# Fitting an antibody to a DUF4031 protein

How does an antibody grip a surface that mixes charge with oily patches? This site, on a DUF4031 domain-containing protein from Actinomycetes, sets arginines and acidic residues among tryptophans, leucines and exposed backbone. Covering nonpolar surface is generally favorable, but polar groups that lose their water need new partners.

Target sequence: MTVYVDDMRRRANLTGRPARWSHLMADGPYAHDQLMQAALDLGLRPEWIQHEGTHREHFDVTETVRQCAIAAGIAEPISYPRQTGELLARKRITHLDTQETR

Starting antibody Fv: VH: EVQLVQSGAEVKKPGASVKVSCKASGYTFEAQDISWVRQAPGQRLEWMGYIEPLDGTTKYNEKFTGRVTITRDTSASTAYMELSSLRSEDTAVYYCARIVFIKFSFQIGALDYWGQGTLVTVSS VL: DIQMTQSPSSLSASVGDRVTITCRASQDINNFLNWYQQKPGKAPKLLLYYADILESGVPSRFSGSGSGTDYTLTISSLQPEDFATYFCQQSLSTSLTFGGGTKVEIK

Backbone model:
Amino acid sequence: MTVYVDDMRRRANLTGRPARWSHLMADGPYAHDQLMQAALDLGLRPEWIQHEGTHREHFDVTETVRQCAIAAGIAEPISYPRQTGELLARKRITHLDTQETR
Amino acid sequence: EVQLVQSGAEVKKPGASVKVSCKASGYTFEAQDISWVRQAPGQRLEWMGYIEPLDGTTKYNEKFTGRVTITRDTSASTAYMELSSLRSEDTAVYYCARIVFIKFSFQIGALDYWGQGTLVTVSS
Amino acid sequence: DIQMTQSPSSLSASVGDRVTITCRASQDINNFLNWYQQKPGKAPKLLLYYADILESGVPSRFSGSGSGTDYTLTISSLQPEDFATYFCQQSLSTSLTFGGGTKVEIK
Repeated sequence: MTVYVDDMRRRANLTGRPARWSHLMADGPYAHDQLMQAALDLGLRPEWIQHEGTHREHFDVTETVRQCAIAAGIAEPISYPRQTGELLARKRITHLDTQETR
Repeated sequence: EVQLVQSGAEVKKPGASVKVSCKASGYTFEAQDISWVRQAPGQRLEWMGYIEPLDGTTKYNEKFTGRVTITRDTSASTAYMELSSLRSEDTAVYYCARIVFIKFSFQIGALDYWGQGTLVTVSS
Repeated sequence: DIQMTQSPSSLSASVGDRVTITCRASQDINNFLNWYQQKPGKAPKLLLYYADILESGVPSRFSGSGSGTDYTLTISSLQPEDFATYFCQQSLSTSLTFGGGTKVEIK
């Protein structure tokens, strides 16, 4: 499984509809394409990707989307902040190695 | 490809009820809300309500309070809208549409995919 | 409810003309405004969302602008396929409301 969703569940209420936000992320050599496909399968808008092209690229997802992603087998649940931080650290090392070899 | 496919046209008498179905495909049905909107001949679009398919939570336009019921069957990836106590002024095309509320820090509320519409005619 | 007022209710223009359609909200809607195109006998189609973001697959001749209570849809060079009715819709409230529409007729 190379697509992950954490459990940050940060509260947000910008338009009168409260929501809790978590991160949908991917790792591995096909991370971008796999993240994009997961987003499409969950009905997210591709242009809503954050930090595209970096080790931090992700989608912000509601609790509803998070639960759907896990139940559908689209993403593996991970814990915020520990496992999210470990994932980002691994991706940063891979990203830096790619840049240094250029 | 995202698709919303609605049930066929219906002719009803005043006082009857109608139930329109909307089958979704091409995405995880429970992950995005479904909205119902109608359009009477020559009139503006009128929002009727939406359902959050994961838990069945609904919100209705108060204009239809007591007459509209929105439900879903998650195993069939299908939403339903039932309008009761029909009147001639309920003659309209009824649409389902996927409503996308969520972007980072902002709720958009856009209807990005629409069903083909279901004509409901109410006549004596 | 937030009331949406569109103007004009109809217009006629020639191919190649610049067309401007306006939408006014009864209160500040903070760019939570979407635009739709509807051709006769068809469902509406999303054109723009969040006031000025172009939906994927929509031609770049469509653009949006405005803020607060006043919003504008512009077609920079009208094409024959742009014959349609255009609606705005606010989403600041989850109780969605639509404008009355603007029918664009091609001369």

Binder residues are labelled VH or VL, and unlabelled residues belong to the target. Numbering runs sequentially along each chain. All structures and binding changes here are computed predictions rather than laboratory observations. A script chooses the edits and applies each set to the running best, initially the starting antibody.

1. Q: What does VH Y27S/F104Y do? A: It is predicted to impair binding. Beforehand, VH Y27 in CDR-H1 grazes L40, D41 and G43, while VH F104 in CDR-H3 rests against Q50. One edit removes a ring and the other adds a hydroxyl, but the variant cannot be placed reliably and neither can be singled out.

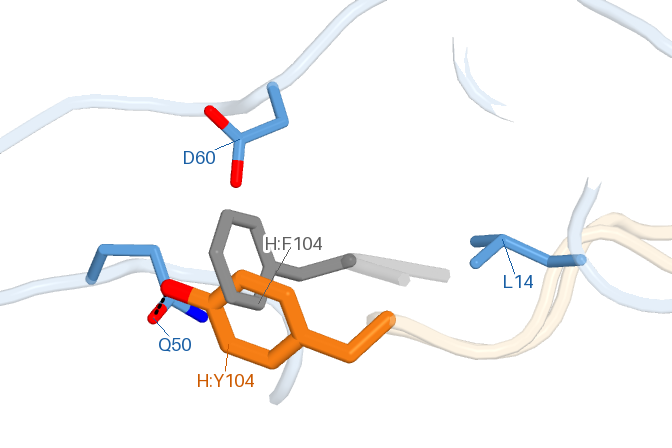
VH F104Y near target L14, Q50 and D60, with the old side chain gray, the new one orange and target residues blue. Only one of the repeated predictions is pictured each time, with dashes for its possible hydrogen bonds; a bond that most other predictions lack is treated as absent in the text.

2. Q: How does VH D33N/R98G fare? A: It comes out behind in the prediction. VH D33 originally forms a salt bridge with R17, and VH R98 lies against G43, near the similarly charged R45. The new arrangement is uncertain, but losing the bridge and the packing may outweigh any relief from repulsion.

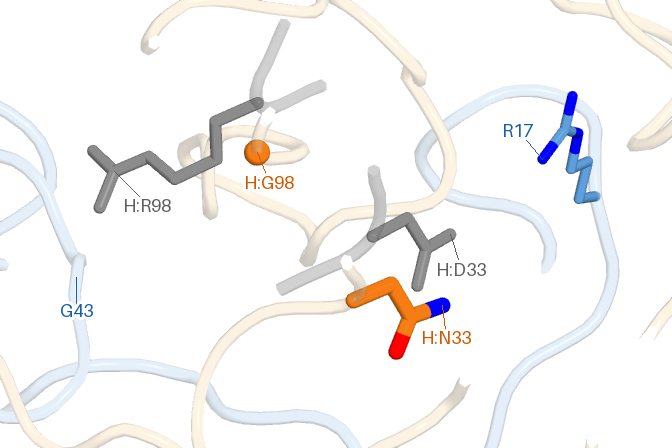
VH D33N/R98G with target R17 and G43.

3. Q: What follows from VH E52R/V100Q? A: Predicted affinity falls, so the starting antibody remains the running best. The edits reverse the charge of VH E52, a partner of R17, and put a polar amide where VH V100 meets R45 and W48. Either could matter, and no dependable structure emerges to separate them.

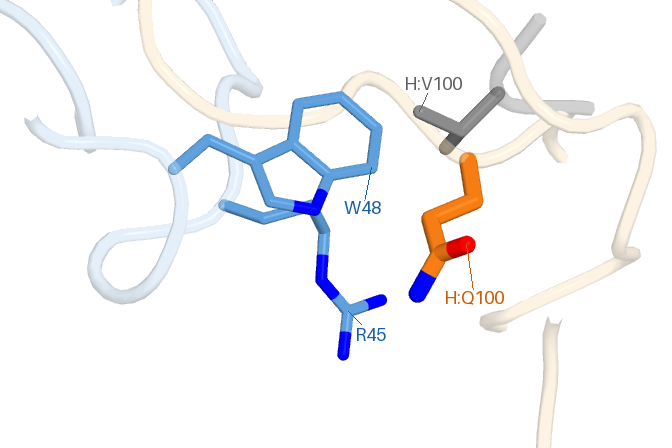
VH V100Q, overlaid on the earlier pose, beside target R45 and W48.

4. Q: What about VH F104I with VL E55D? A: This design is predicted to bind better and becomes the running best. VH I104 gives up the Q50 contact, while the shorter VL D55 keeps the salt bridge to R45 and stays near the like-charged E47. VH K103 gains contact with D60, and VH V100 loses R45. These exchanges do not clearly explain the gain.

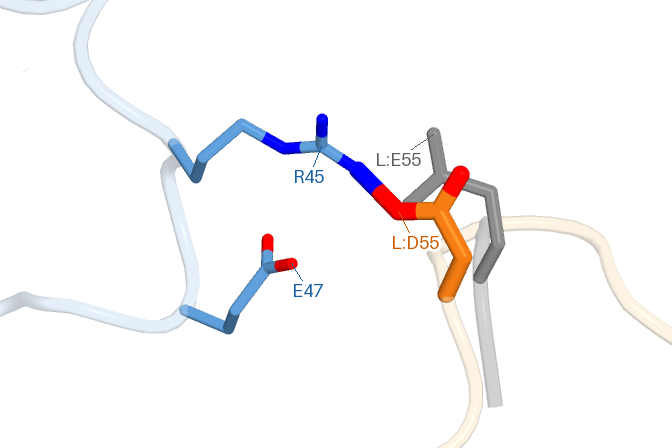
VL E55D with target R45 and E47.

5. Q: How does VH Q107N with VL Y49N compare? A: Predicted affinity decreases. In the running best, VH Q107 touches and hydrogen-bonds to T15, and the framework residue VL Y49 brushes E47 and W48. The smaller asparagines may fall short of these neighbors, though the variant's placement is unresolved.

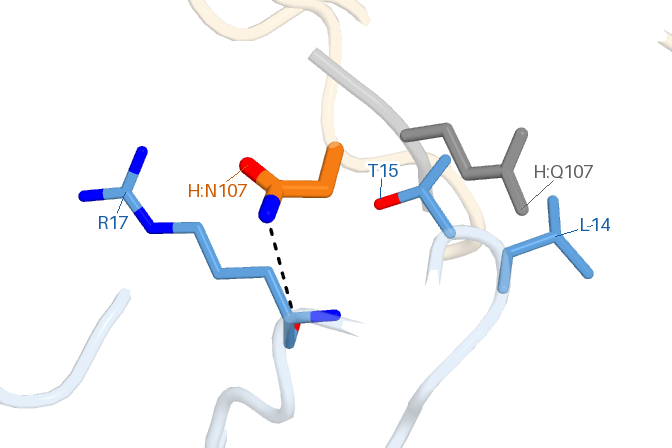
VH Q107N near target L14, T15 and R17.

6. Q: What happens with VH E52R/F101W? A: It is predicted to bind far worse, with no trustworthy pose. VH E52 gives up the acid that pairs with R17, and VH F101, which only skims W21 and W48, grows bulkier. Crowding is possible, but this pair alone cannot assign the blame.

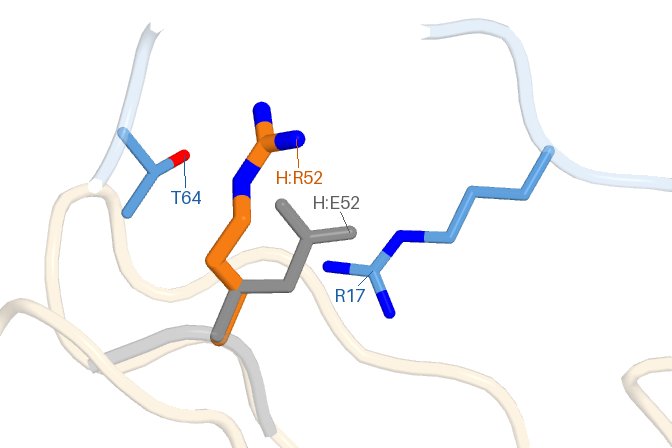
VH E52R, superimposed on the earlier pose, with target R17 and T64.

7. Q: What does VH Y27M do? A: Predicted affinity falls sharply. VH Y27 sits against G43 in the running best, whereas the methionine variant finds no clear placement. Both replacements tried here remove the aromatic ring, suggesting that it supports the shape of CDR-H1 or its fit against the target's backbone.

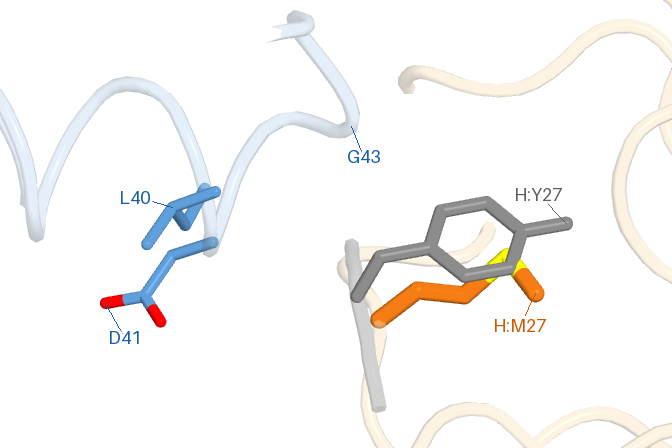
VH Y27M beside target L40, D41 and G43.

8. Q: How does VH E52R fare alone? A: Predicted binding is about the same, and the edit is not kept. VH R52 trades the salt bridge and packing with R17 for contact with T64, so that bridge appears dispensable. The large loss in design 6 therefore probably comes from VH F101W or from the combination.

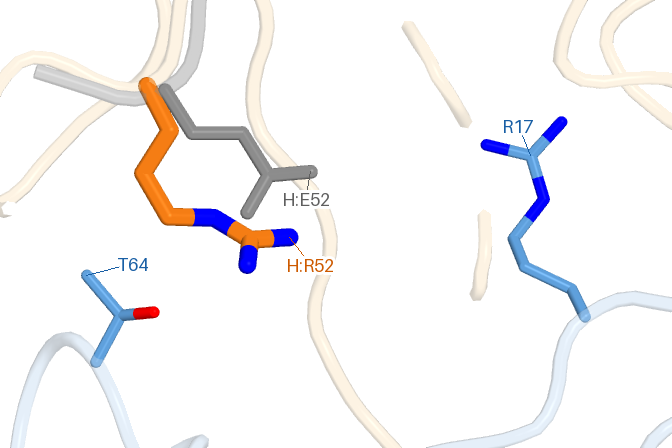
VH E52R with target R17 and T64.

9. Q: What comes of VH L54I with VL S56L? A: The prediction is essentially level, leaving the running best in place. VH I54 retains T64 but loses Q67, and VL L56 meets P46 where serine only grazed R45 and E47. Elsewhere, gains such as a hydrogen bond from VH Q32 to the G43 backbone may offset lost CDR-H3 contacts with W48 and L14.

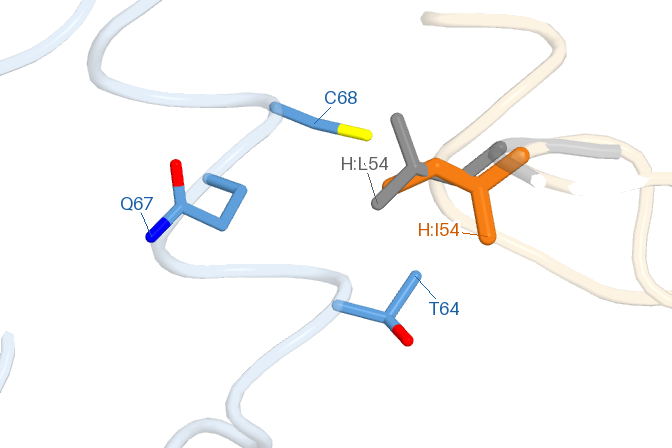
VH L54I near target T64, Q67 and C68.

10. Q: What is the effect of VH I102V/F106Y? A: Predicted affinity hardly moves, and neither edit carries forward. The smaller VH V102 still reaches W48. VH Y106 loses the phenylalanine's contacts with A12 and L14, and VH K103 leaves D60, hinting that these contacts contribute little.

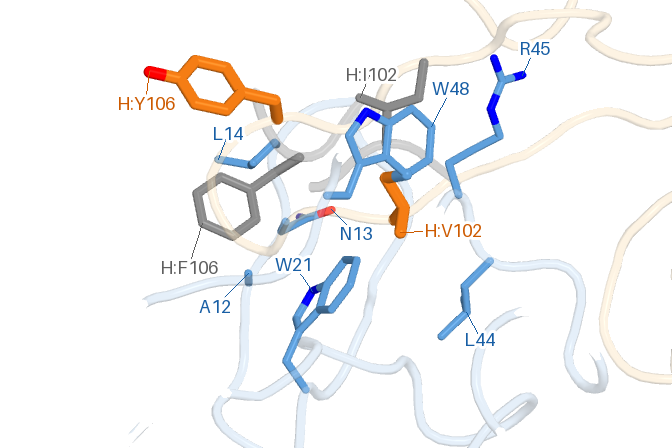
VH I102V/F106Y among target residues including A12, L14, W21 and W48.

11. Q: What does VH G109S change? A: It is predicted to improve binding and joins the running best. Neither residue makes a lasting target contact, so the effect is probably indirect: serine allows fewer backbone shapes than glycine and may reposition CDR-H3. VH I104 now meets W21 and D60, and VH Y50 meets R17. In exchange, packing is lost between VH Q32 and G43, VH E52 and R17, and VH K103 and D60.

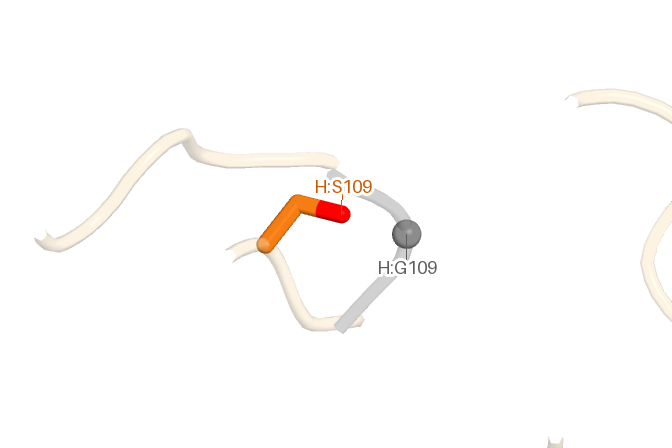
VH G109S, with the old binder overlaid on the new pose and no target residue close enough to draw.

12. Q: How does VH E52D with VL S91A turn out? A: It comes out far behind in the prediction, and its pose is uncertain. The edits shorten the acid bridging to R17 and remove a hydroxyl from VL S91, which lightly touches T15. Since design 8 tolerates losing that bridge, shorter reach alone is an unconvincing explanation.

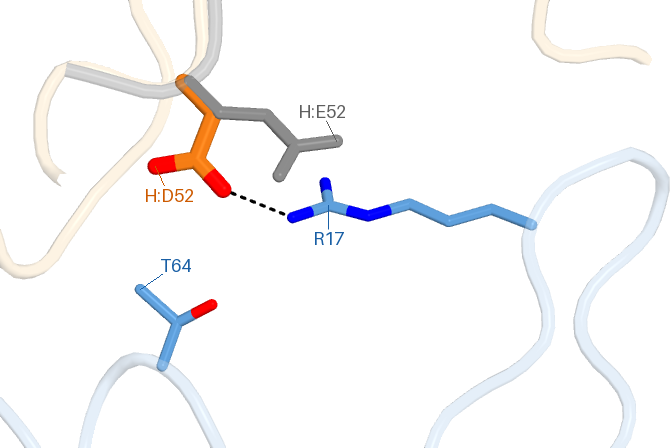
VH E52D with target R17 and T64.

13. Q: What about VH I102G with VL T94D? A: Predicted affinity rises, and both edits are kept. VH G102 only skims W21, W48 and D60 where isoleucine pressed against W48, and VH K103 takes up contact with that tryptophan. CDR-H3 also loses contacts with V61 and T62. VL D94 lies against R17 as threonine did, adding a complementary charge without a modelled salt bridge. Loop freedom, electrostatics or both could be responsible.

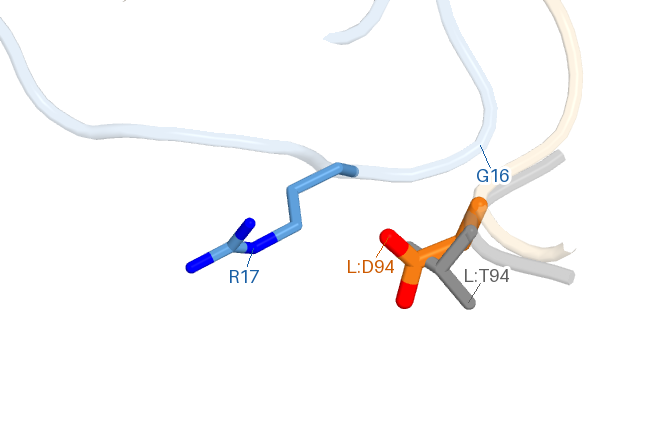
VL T94D beside target G16 and R17.

14. Q: Where does VH F101V/K103L lead? A: It comes out ahead in the prediction and becomes the running best. VH V101 contacts W21 instead of R17, while VH L103 meets W21 and D60 instead of W48 and Q50. VH I104 shifts from R10 and W21 to W48, and VH Q32 and VH Q107 gain hydrogen bonds to the target's backbone. Aliphatic side chains plausibly suit this tryptophan patch, although the credit belongs to the pair.

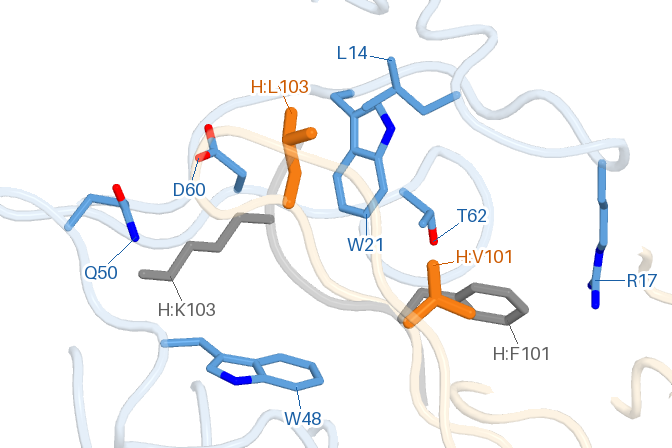
VH F101V/K103L with target residues including R17, W21, W48, Q50 and D60.

15. Q: How does VH V100A with VL L92Y compare? A: Predicted binding is little changed, so the running best stands. Alanine preserves valine's contacts with R45 and W48. VL Y92 adds contact with T15 and keeps the backbone hydrogen bond to G16, which needs no particular side chain. VH Q32 loses its bond to G43.

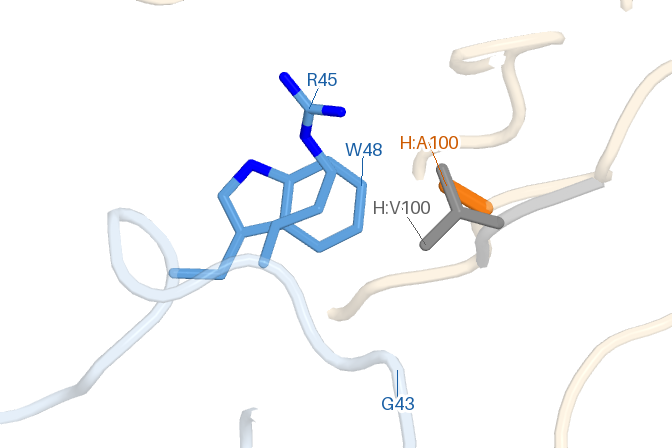
VH V100A near target G43, R45 and W48.

16. Q: What happens with VH F106R? A: Predicted affinity increases, and the edit is carried forward. Phenylalanine rests on L14, which arginine merely brushes. VH I104 regains R10 and W21, VH L103 moves from W21 and D60 to W48, and VH Q32 loses its G43 hydrogen bond. A charged side chain may favor water and let the loop resettle. Simply releasing L14 seems insufficient, since tyrosine also does so in design 10.

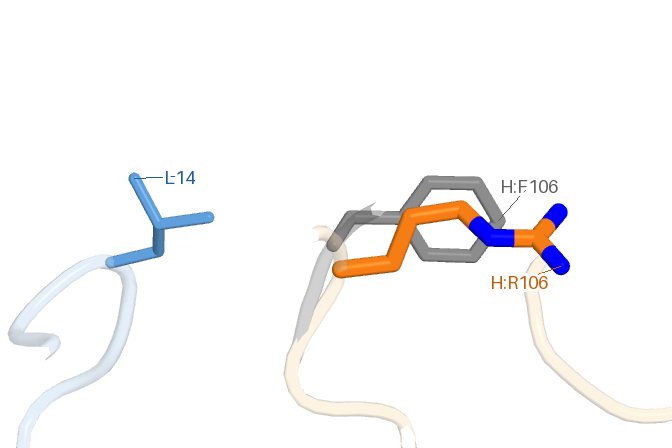
VH F106R beside target L14.

17. Q: What does VH I104M/I108P do? A: Predicted affinity holds roughly steady, and the edits are dropped. VH M104 keeps isoleucine's contacts with R10, W21 and D60 and adds M8, while VH P108 still lies against W48. VH I99 and VH Q107 gain contacts too, so touching more of the target need not improve the prediction.

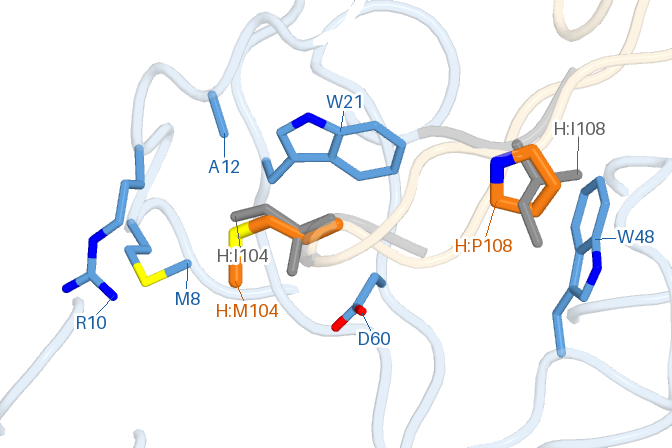
VH I104M/I108P with target M8, R10, A12, W21, W48 and D60.

The overall best is design 16, which is predicted to bind far better than the start and has a confidently modelled interface. It carries VH F101V/I102G/K103L/F104I/F106R/G109S and VL E55D/T94D.

Final sequence: VH: EVQLVQSGAEVKKPGASVKVSCKASGYTFEAQDISWVRQAPGQRLEWMGYIEPLDGTTKYNEKFTGRVTITRDTSASTAYMELSSLRSEDTAVYYCARIVVGLISRQISALDYWGQGTLVTVSS VL: DIQMTQSPSSLSASVGDRVTITCRASQDINNFLNWYQQKPGKAPKLLLYYADILDSGVPSRFSGSGSGTDYTLTISSLQPEDFATYFCQQSLSDSLTFGGGTKVEIK

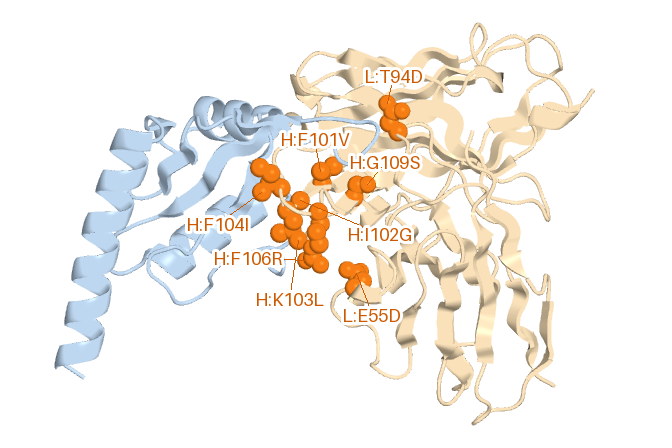
The final complex, with the target pale blue, the binder pale orange and side chains that differ from the start as orange spheres.

What does this target want from a binder? Around W21 and W48, the predictions favor aliphatic side chains at VH 100, 101, 103, 104 and 108. They also favor glycine at VH 102, arginine at VH 106 and serine at VH 109, which may shape the loop with little direct contact, though only the latter two are tested alone.

The target's arginines are met by acids: VH D33 and VL D94 near R17, and VH D112 and VL D55 at R45. The additional bridge from VH E52 appears optional. VH T28, VH Q32, VH R98, VH Q107 and VL L92 hydrogen-bond to the target's backbone, while VH L54 provides nonpolar cover for the helix at T64, Q67 and C68.

The clearest thing to avoid is losing the aromatic ring of VH Y27. On the weaker evidence of paired edits, the predictions also disfavor glutamine at VH 100, tryptophan at VH 101, removing the charges of VH D33 and VH R98, and shortening VH Q107 with VL Y49 or VH E52 with VL S91.